User: How does this antibody Fv sit on its target, the Aeromonas EscF/YscF/HrpA family type III secretion needle major subunit?

Target: MDNVKALLNTSVADAKSSLECLLMSNPQQALDDAQLAVDFINQYGQAINQKSRMAMLATIVSKARKRLVK

Starting design: VH: EVQLVQSGAEVKKPGESLKISCKGSGYSFSGLYFAWVRQMPGKGLEWMGMILLEDSLTRYSPSFQGQVTISADKSITTAYLQWSSLKASDTAMYYCARGRLTSKKDETYWGQGTLVTVSS VL: DIVMTQTPLSSPVTLGQPASISCRSSQSLVNQIGYNQLSWLQQRPGQPPRLLIYKGSNRASGVPDRFSGSGAGTDFTLKISRVEAEDVGVYYCMQRLTPPTTFGGGTKVEIK

Here is the predicted structure of the unmutated complex.
């Protein structure tokens, strides 16, 4: 949860940069963190710039899935 | 096998307090939550609220906000449902369910239920 | 709140014949990453609910393959290809897209 809270509490740009760095080294962890953040926002609804953040998270999930193919 | 064990049946009078429990077994706490669900006699299922175990963050159904308290003890992987003053209309079966926010595969499991009877 | 409308209320079925249960939500259950946040639960008489299907079509562990889920968005179906005696009980659809989590009214499956 600490990594996910950081993704919610920093700017969308900073959260994106963090996740793109994680995609390079550990795409499974990037996928897991992004999915948790999406579900957390849906259940608790407390993220700044929520629309942009959700769009960014969806992009990270797509990129991570591509890297983890088979 | 994952098992949720709830506390035993309760017979209470209106105005009494009550705290019932739901104990899970060891696992990762990341995204792990407990939810409470009411089933009134002969009726369907009603979600009461949830608690995220790692940081005790709660969310209540509007229908139950202020009526009950959901809490947890992370050290023993246990969630609680509590009333400060029971009403006869609280007579029901209460289920806990455990799930995980991030699971691609759903890991939701249900406890055996706790029957609460509130009568004069 | 997302309203879940379930039909039929009762489904008496001859042993070995199929059963079909419909669930309609008041709004799309697709989340931002493409998952339908719809589950099906089984409650046998005197027992707690049991997860059968999650995310619209995925069988939970230990669920026989005669149970299948289909649909997307607002319209979902649970099918039992050949009903067995142990399938008697009440079936609920459940959404977990946004709180509060809401359930359909239930469908009683019984042997006629």
């Amino acid at each position: 949860m600490d990594n996910v809270k950081a993704l919610l509490n920093t700017s969308v740009a900073d959260a994106k940069s963090s996740l793109e760095c994680l995609l390079m080294s550990n795409p499974q962890q990037a996928l897991d963190d992004a999915q948790l953040a999406v579900d957390f926002i849906n259940q608790y609804g407390q993220a700044i710039n929520q629309k942009s953040r959700m769009a960014m998270l969806a992009t990270i999930v797509s990129k991570a899935r591509k890297r983890l193919v088979k | 096998e994952v098992q949720l064990v709830q506390s035993g049946a309760e017979v209470k009078k209106p105005g009494e307090s009550l705290k019932i429990s739901c104990k899970g077994s060891g696992y990762s706490f990341s995204g792990l939550y407990f939810a409470w669900v009411r089933q009134m006699p002969g009726k369907g299922l009603e979600w009461m609220g949830m608690i995220l175990l790692e940081d005790s963050l709660t969310r209540y159904s509007p229908s139950f906000q202020g009526q009950v308290t959901i809490s947890a003890d992370k050290s023993i992987t246990t969630a609680y449902l509590q009333w400060s003053s029971l009403k006869a209309s609280d007579t029901a079966m209460y289920y806990c369910a455990r799930g995980r926010l991030t699971s691609k595969k759903d890991e939701t499991y249900w406890g055996q239920g706790t029957l609460v009877t509130v009568s004069s | 709140d997302i309203v879940m409308t379930q039909t039929p209320l009762s489904s008496p079925v001859t042993l070995g014949q199929p059963a079909s249960i419909s669930c309609r939500s008041s709004q799309s259950l697709v989340n931002q990453i493409g998952y339908n946040q719809l589950s099906w639960l089984q409650q046998r008489p005197g027992q707690p609910p049991r997860l059968l299907i999650y995310k619209g079509s995925n069988r939970a562990s230990g669920v026989p393959d005669r149970f299948s889920g289909s649909g997307a968005g607002t319209d979902f179906t649970l099918k039992i290809s050949r009903v067995e005696a142990e399938d008697v009980g009440v079936y609920y659809c459940m959404q977990r897209l946004t709180p509060p989590t809401t359930f359909g009214g239930g469908t009683k499956v019984e042997i006629k």

Reply: All structures and outcomes here are computed, not measured. Numbering is sequential along each chain; antibody residues are marked heavy-chain or light-chain, and the rest are the target's.

The Fv centres on the helix spanning Gln35 to Tyr44. Heavy-chain Met50, Leu52, Leu57, Leu101 and Thr102 cover a hydrophobic patch of Leu36, Phe40 and Tyr44, while heavy-chain Asp55 forms a salt bridge with Lys5. The light chain hydrogen-bonds to Gln35, Asn42, Gln43 and Arg65.

User: How would a variant with heavy-chain p.Lys104Ser and light-chain p.Pro99Gly fare?

Reply: Likely worse than the start, which remains the running best. Heavy-chain Lys104 has no steady contact, whereas light-chain Pro99 rests on Gln43. The variant cannot be placed reliably. Glycine may loosen the loop, but the swaps' effects cannot be separated.

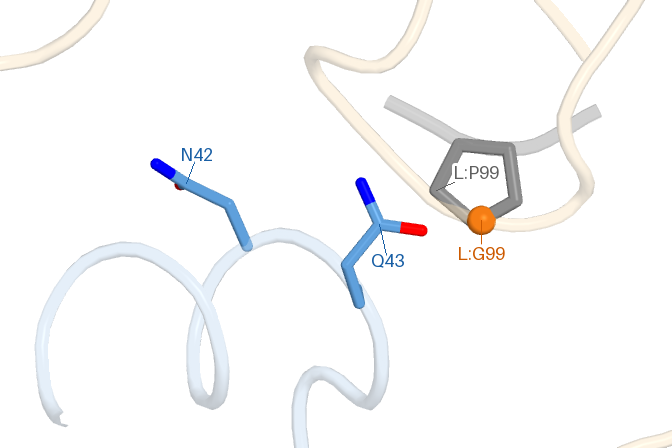
Light-chain p.Pro99Gly near Asn42 and Gln43, with the old side chain gray, the new orange and target residues blue. Throughout, dashed lines are the polar contacts of just the one model drawn; the text counts only contacts that most of the models share.

User: Characterise the effect of heavy-chain p.Lys104Phe.

Reply: Favourable: predicted binding improves, making this the running best. Unlike lysine, the CDR-H3 phenylalanine grazes Gln35. Light-chain Ile33 and Tyr35 also gain packing against Val38 and Arg65 respectively, so the benefit may be partly indirect.

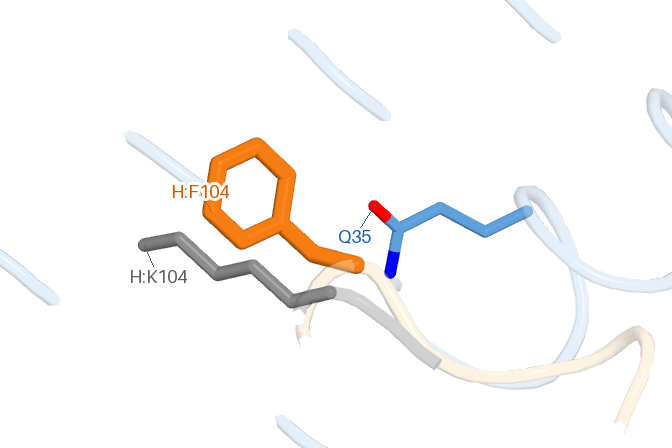
Heavy-chain p.Lys104Phe beside Gln35.

User: Weaker or stronger with heavy-chain p.Thr58Val?

Reply: Neither, as modelled, so the swap is dropped. These similarly sized side chains both just brush Tyr44, suggesting that the hydroxyl matters little. Light-chain Arg96 adds packing against Gln43 without evident benefit.

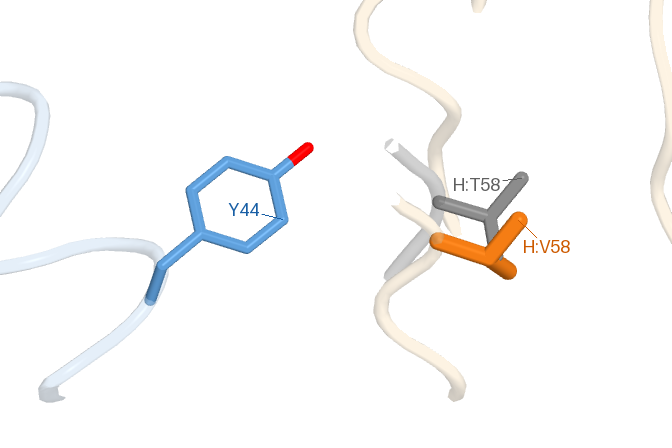
Heavy-chain p.Thr58Val beside Tyr44.

User: Were the binder to carry heavy-chain p.Ser30Leu, how would it fare?

Reply: Likely worse than the running best, which stands. In CDR-H1, serine skims Leu36, while leucine lies against both Met1 and Leu36. Heavy-chain Leu52 also reaches Tyr44, and a close approach of like charges between heavy-chain Glu54 and target Asp2 disappears. These apparent gains leave the decline unexplained.

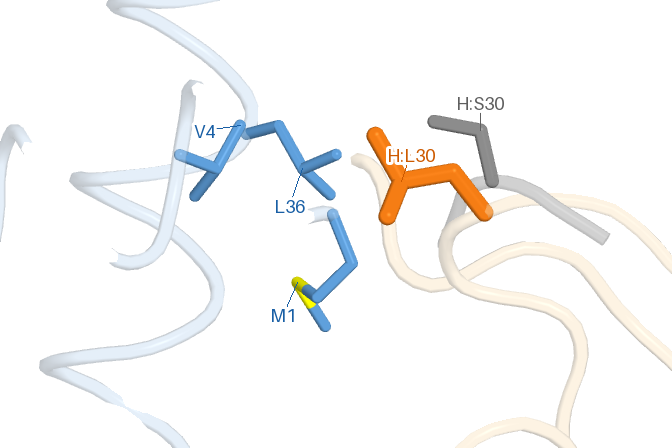
Heavy-chain p.Ser30Leu with Met1, Val4 and Leu36.

User: What is the effect of heavy-chain p.Phe104Leu?

Reply: Unfavourable: predicted binding suffers, so phenylalanine stays. Leucine keeps the faint Gln35 contact and grazes Asp32, while heavy-chain Leu101 gains Tyr44. A flat ring may suit this edge better than a branched chain, though such slight contacts are thin evidence.

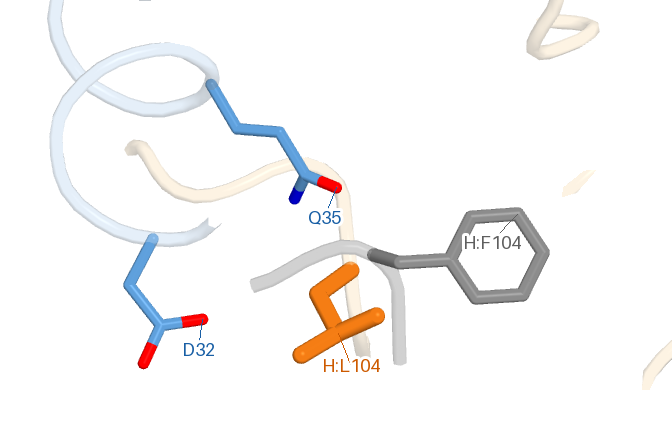
Heavy-chain p.Phe104Leu near Asp32 and Gln35.

User: Weaker or stronger with heavy-chain p.Arg59Pro and light-chain p.Ile33Leu?

Reply: Much weaker by prediction, and neither is kept. Proline retains arginine's packing against Tyr44 but loses its hydrogen bond to the Gln43 backbone. The backbone bond between heavy-chain Leu57 and target Tyr44 goes too. Light-chain Leu33 keeps isoleucine's partners, so suspicion falls on proline, which cannot donate hydrogen bonds and may distort CDR-H2.

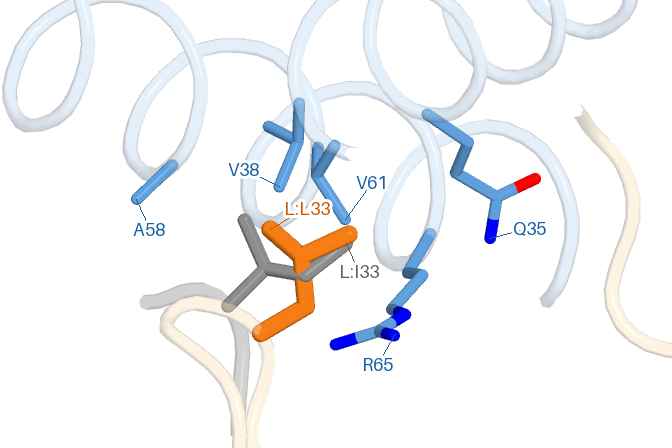
Light-chain p.Ile33Leu among Gln35, Val38, Ala58, Val61 and Arg65.

User: How would heavy-chain p.Leu101Trp with light-chain p.Arg96Gln fare?

Reply: Likely far worse, leaving the running best unchanged. Heavy-chain Leu101 nestles against Leu36, Asp39, Phe40 and Gln43, and light-chain Arg96 makes a backbone hydrogen bond with Gln43. No dependable binding arrangement emerges for the variant. Tryptophan may be too bulky, although either swap could be responsible.

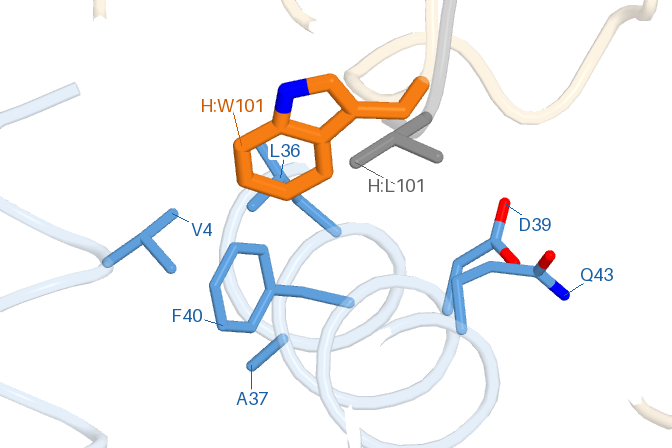
Heavy-chain p.Leu101Trp laid onto the earlier pose, near Leu36, Asp39, Phe40 and Gln43.

User: Characterise light-chain p.Gln32Ser together with light-chain p.Ile33Thr.

Reply: Strongly unfavourable: predicted binding falls sharply, and both are dropped. Light-chain Gln32 hydrogen-bonds to Asn42 and leans on Met54, while light-chain Ile33 covers Gln35, Val38, Ala58 and Val61. The variant's placement is uncertain. Plausibly serine lacks the reach and threonine is too polar for this largely hydrophobic patch, but neither swap is isolated.

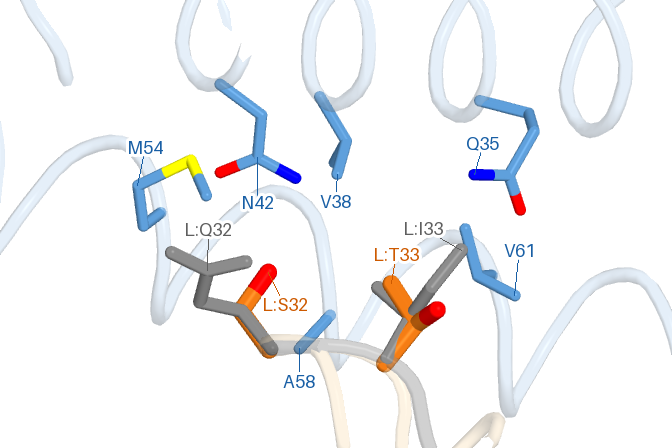
Light-chain p.Gln32Ser and p.Ile33Thr with Gln35, Val38, Asn42, Met54, Ala58 and Val61.

User: Weaker or stronger with heavy-chain p.Leu101Thr?

Reply: Much weaker, the prediction says, so leucine stays. Where leucine fits against Leu36, Asp39, Phe40 and Gln43, the shorter, polar threonine leaves the Fv without a convincing placement. This single swap suggests that hydrophobic filling here anchors the interface.

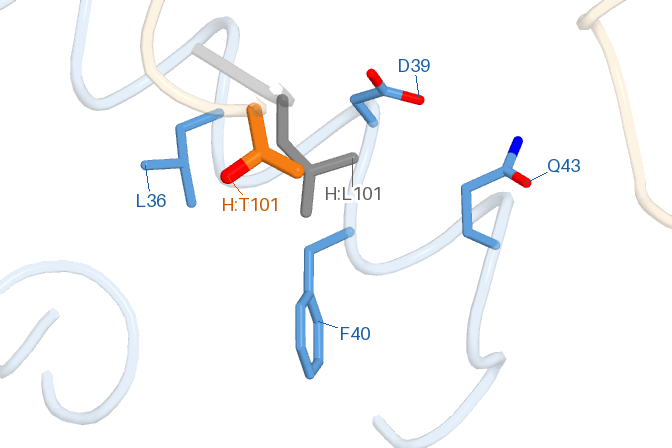
Heavy-chain p.Leu101Thr laid onto the earlier pose, near Leu36, Asp39, Phe40 and Gln43.

User: How would the binder fare with heavy-chain p.Met50Trp and p.Phe104His?

Reply: Likely worse than the running best, so neither carries forward. Tryptophan presses against Gln43 and Tyr44, which methionine only skims, and histidine trades a faint Gln35 contact for a hydrogen bond to Asp32. However, heavy-chain Leu52 and Leu101 lose their packing against Phe40, as does heavy-chain Arg59 against Tyr44. Those losses may outweigh the gains.

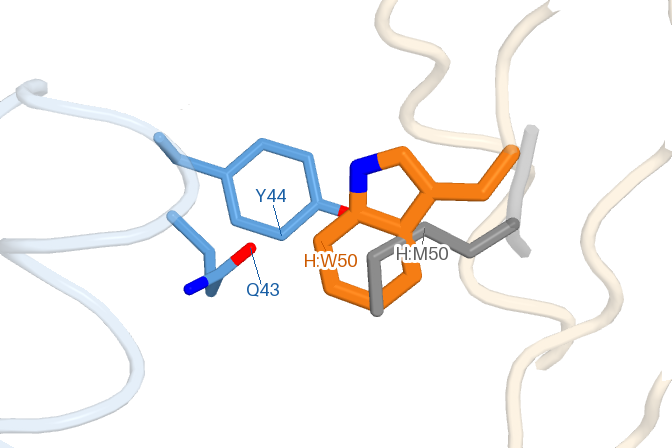
Heavy-chain p.Met50Trp beside Gln43 and Tyr44.

User: What effect does heavy-chain p.Leu52Trp have?

Reply: An unfavourable one: modelled binding suffers, and leucine remains. Tryptophan keeps Phe40 and adds Gln43 and Tyr44. New hydrogen bonds join heavy-chain Arg59 to the Tyr44 backbone and light-chain Gln37 to Asp39. Yet heavy-chain Leu57 loses its Phe40 packing and backbone bond with Tyr44, and heavy-chain Arg59 no longer lies against Tyr44. The large ring seems to displace its neighbours.

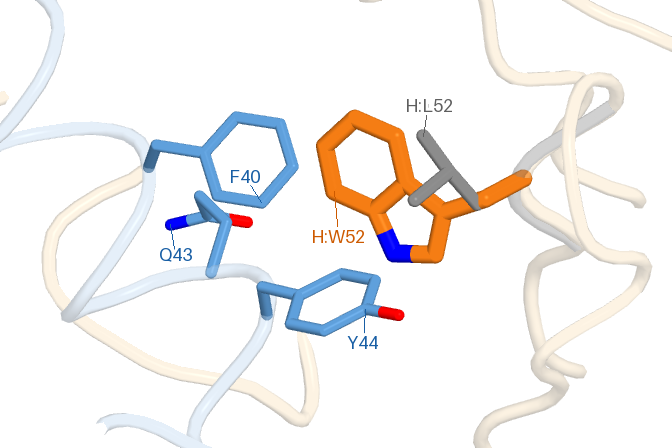
Heavy-chain p.Leu52Trp near Phe40, Gln43 and Tyr44, with the old binder laid onto the new pose.

User: Weaker or stronger with heavy-chain p.Ser30Thr and p.Thr108Ser?

Reply: Stronger, as predicted, and both join the running best. Heavy-chain Thr30 grazes Leu36 as serine does, and heavy-chain position 108 has no steady contact either way. Elsewhere, heavy-chain Phe104 settles against Asp39, and heavy-chain Glu54 no longer sits close to the like-charged Asp2. Subtle loop shifts may explain the gain, but neither swap can be credited alone.

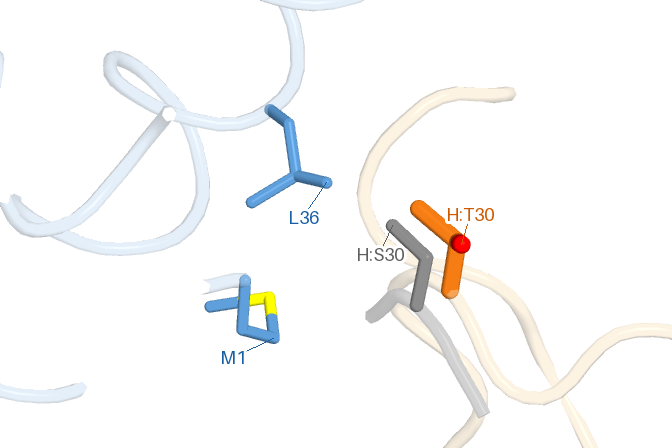
Heavy-chain p.Ser30Thr near Met1 and Leu36.

User: Were it to carry heavy-chain p.Thr102Gly, how would it fare?

Reply: Likely better, and this variant becomes the running best. Threonine's packing against Leu36 gives way to a backbone hydrogen bond with Asp39, and light-chain Leu97 gains one with Gln43. Flexible and lacking a side chain, glycine probably lets CDR-H3 approach the helix more closely.

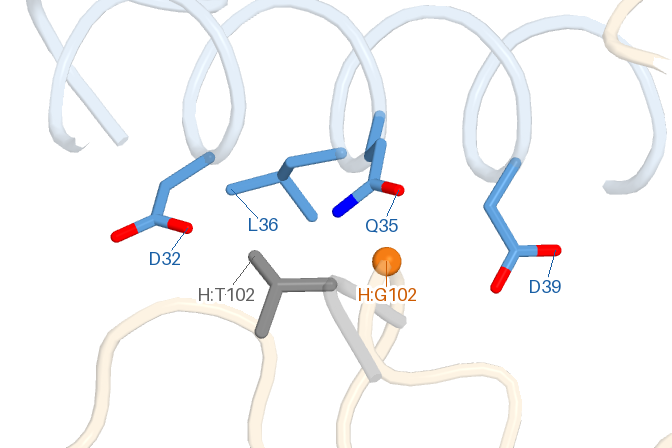
Heavy-chain p.Thr102Gly with Asp32, Gln35, Leu36 and Asp39.

User: Characterise heavy-chain p.Glu54Asp.

Reply: Neutral: predicted binding is essentially unaltered, so glutamate stays. Both acids rest against Met1, which heavy-chain Leu52 now also contacts. The shorter side chain preserves the charge, and the target's N-terminal loop apparently accommodates either length.

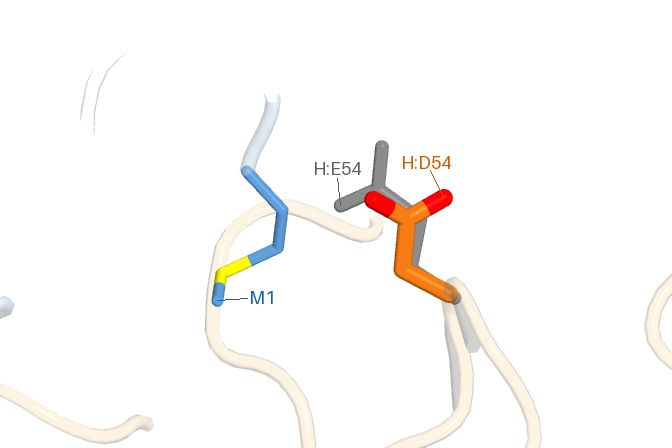
Heavy-chain p.Glu54Asp beside Met1.

User: Weaker or stronger with light-chain p.Ile33Leu alone?

Reply: Neither, by prediction, and isoleucine stays. In the running best it contacts Ala58 and Val61 and makes a backbone hydrogen bond with Arg65. Leucine lacks that bond but covers Gln35, Val38, Ala58 and Val61. This tolerance further implicates heavy-chain p.Arg59Pro in the earlier pairing.

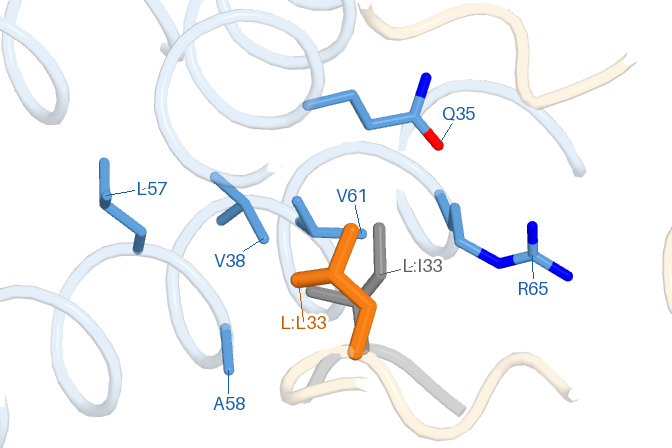
Light-chain p.Ile33Leu among Gln35, Val38, Leu57, Ala58, Val61 and Arg65 of the target.

User: How would heavy-chain p.Met50His with light-chain p.Asn31Thr fare?

Reply: Likely on par with the running best, which stands. Histidine turns methionine's glancing contacts into packing against Gln43 and a hydrogen bond to Tyr44, while threonine loses asparagine's slight touch on Asn42. The effects may cancel, or both may be small.

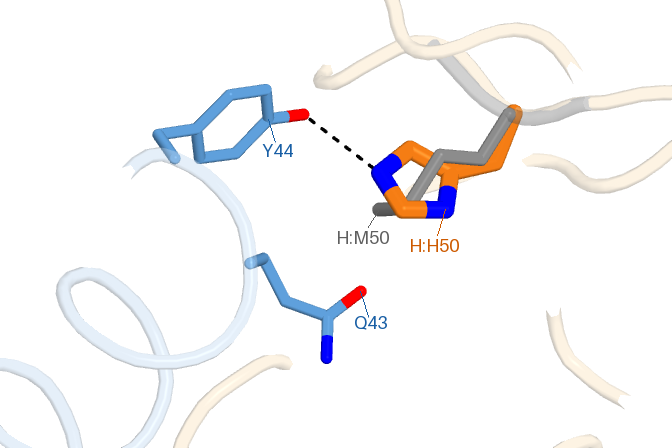
Heavy-chain p.Met50His beside Gln43 and Tyr44.

User: Which design is best overall?

Reply: The one carrying heavy-chain p.Ser30Thr, p.Thr102Gly, p.Lys104Phe and p.Thr108Ser, with the light chain unchanged. It is predicted to bind far better than the start, through a confidently modelled interface that includes a salt bridge from light-chain Arg96 to Asp39.

Final design: VH: EVQLVQSGAEVKKPGESLKISCKGSGYSFTGLYFAWVRQMPGKGLEWMGMILLEDSLTRYSPSFQGQVTISADKSITTAYLQWSSLKASDTAMYYCARGRLGSFKDESYWGQGTLVTVSS VL: DIVMTQTPLSSPVTLGQPASISCRSSQSLVNQIGYNQLSWLQQRPGQPPRLLIYKGSNRASGVPDRFSGSGAGTDFTLKISRVEAEDVGVYYCMQRLTPPTTFGGGTKVEIK

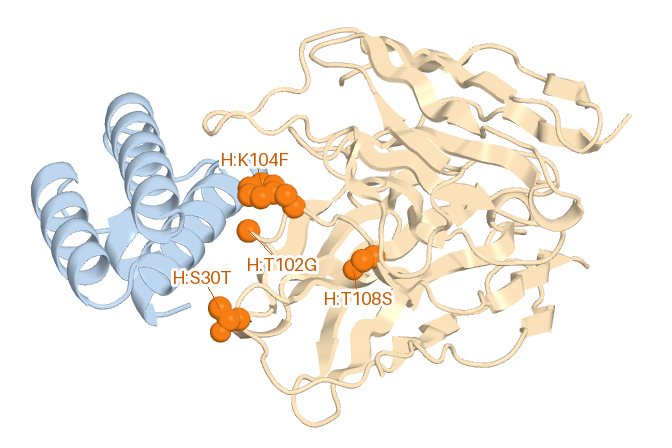
The final complex, with the target pale blue, the binder pale orange and side chains differing from the start as orange spheres.

User: What does this target want from a binder?

Reply: The predictions favour medium-sized hydrophobic side chains over Leu36, Phe40 and Tyr44, supplied by heavy-chain Leu52, Leu57 and especially Leu101. Near Asp39, they favour glycine at heavy-chain 102 and phenylalanine at heavy-chain 104. The pair of heavy-chain Thr30 and Ser108 appears to help indirectly.

Polar partners surround that core: heavy-chain Asp55 for Lys5, heavy-chain Arg59 for the Gln43 backbone, light-chain Gln32 for Asn42, light-chain Tyr35 for Gln35 and Arg65, and light-chain Arg96 for Asp39. Either isoleucine or leucine suits light-chain 33, against Ala58 and Val61.

The predictions discourage threonine at heavy-chain 101, tryptophan at heavy-chain 52, and leucine at heavy-chain 30 or 104. Paired swaps also cast doubt on proline at heavy-chain 59, tryptophan at heavy-chain 50 or 101, and smaller residues at light-chain 32, 33 and 99. Extra contacts appear to be a poor trade when they disturb the packing around Phe40.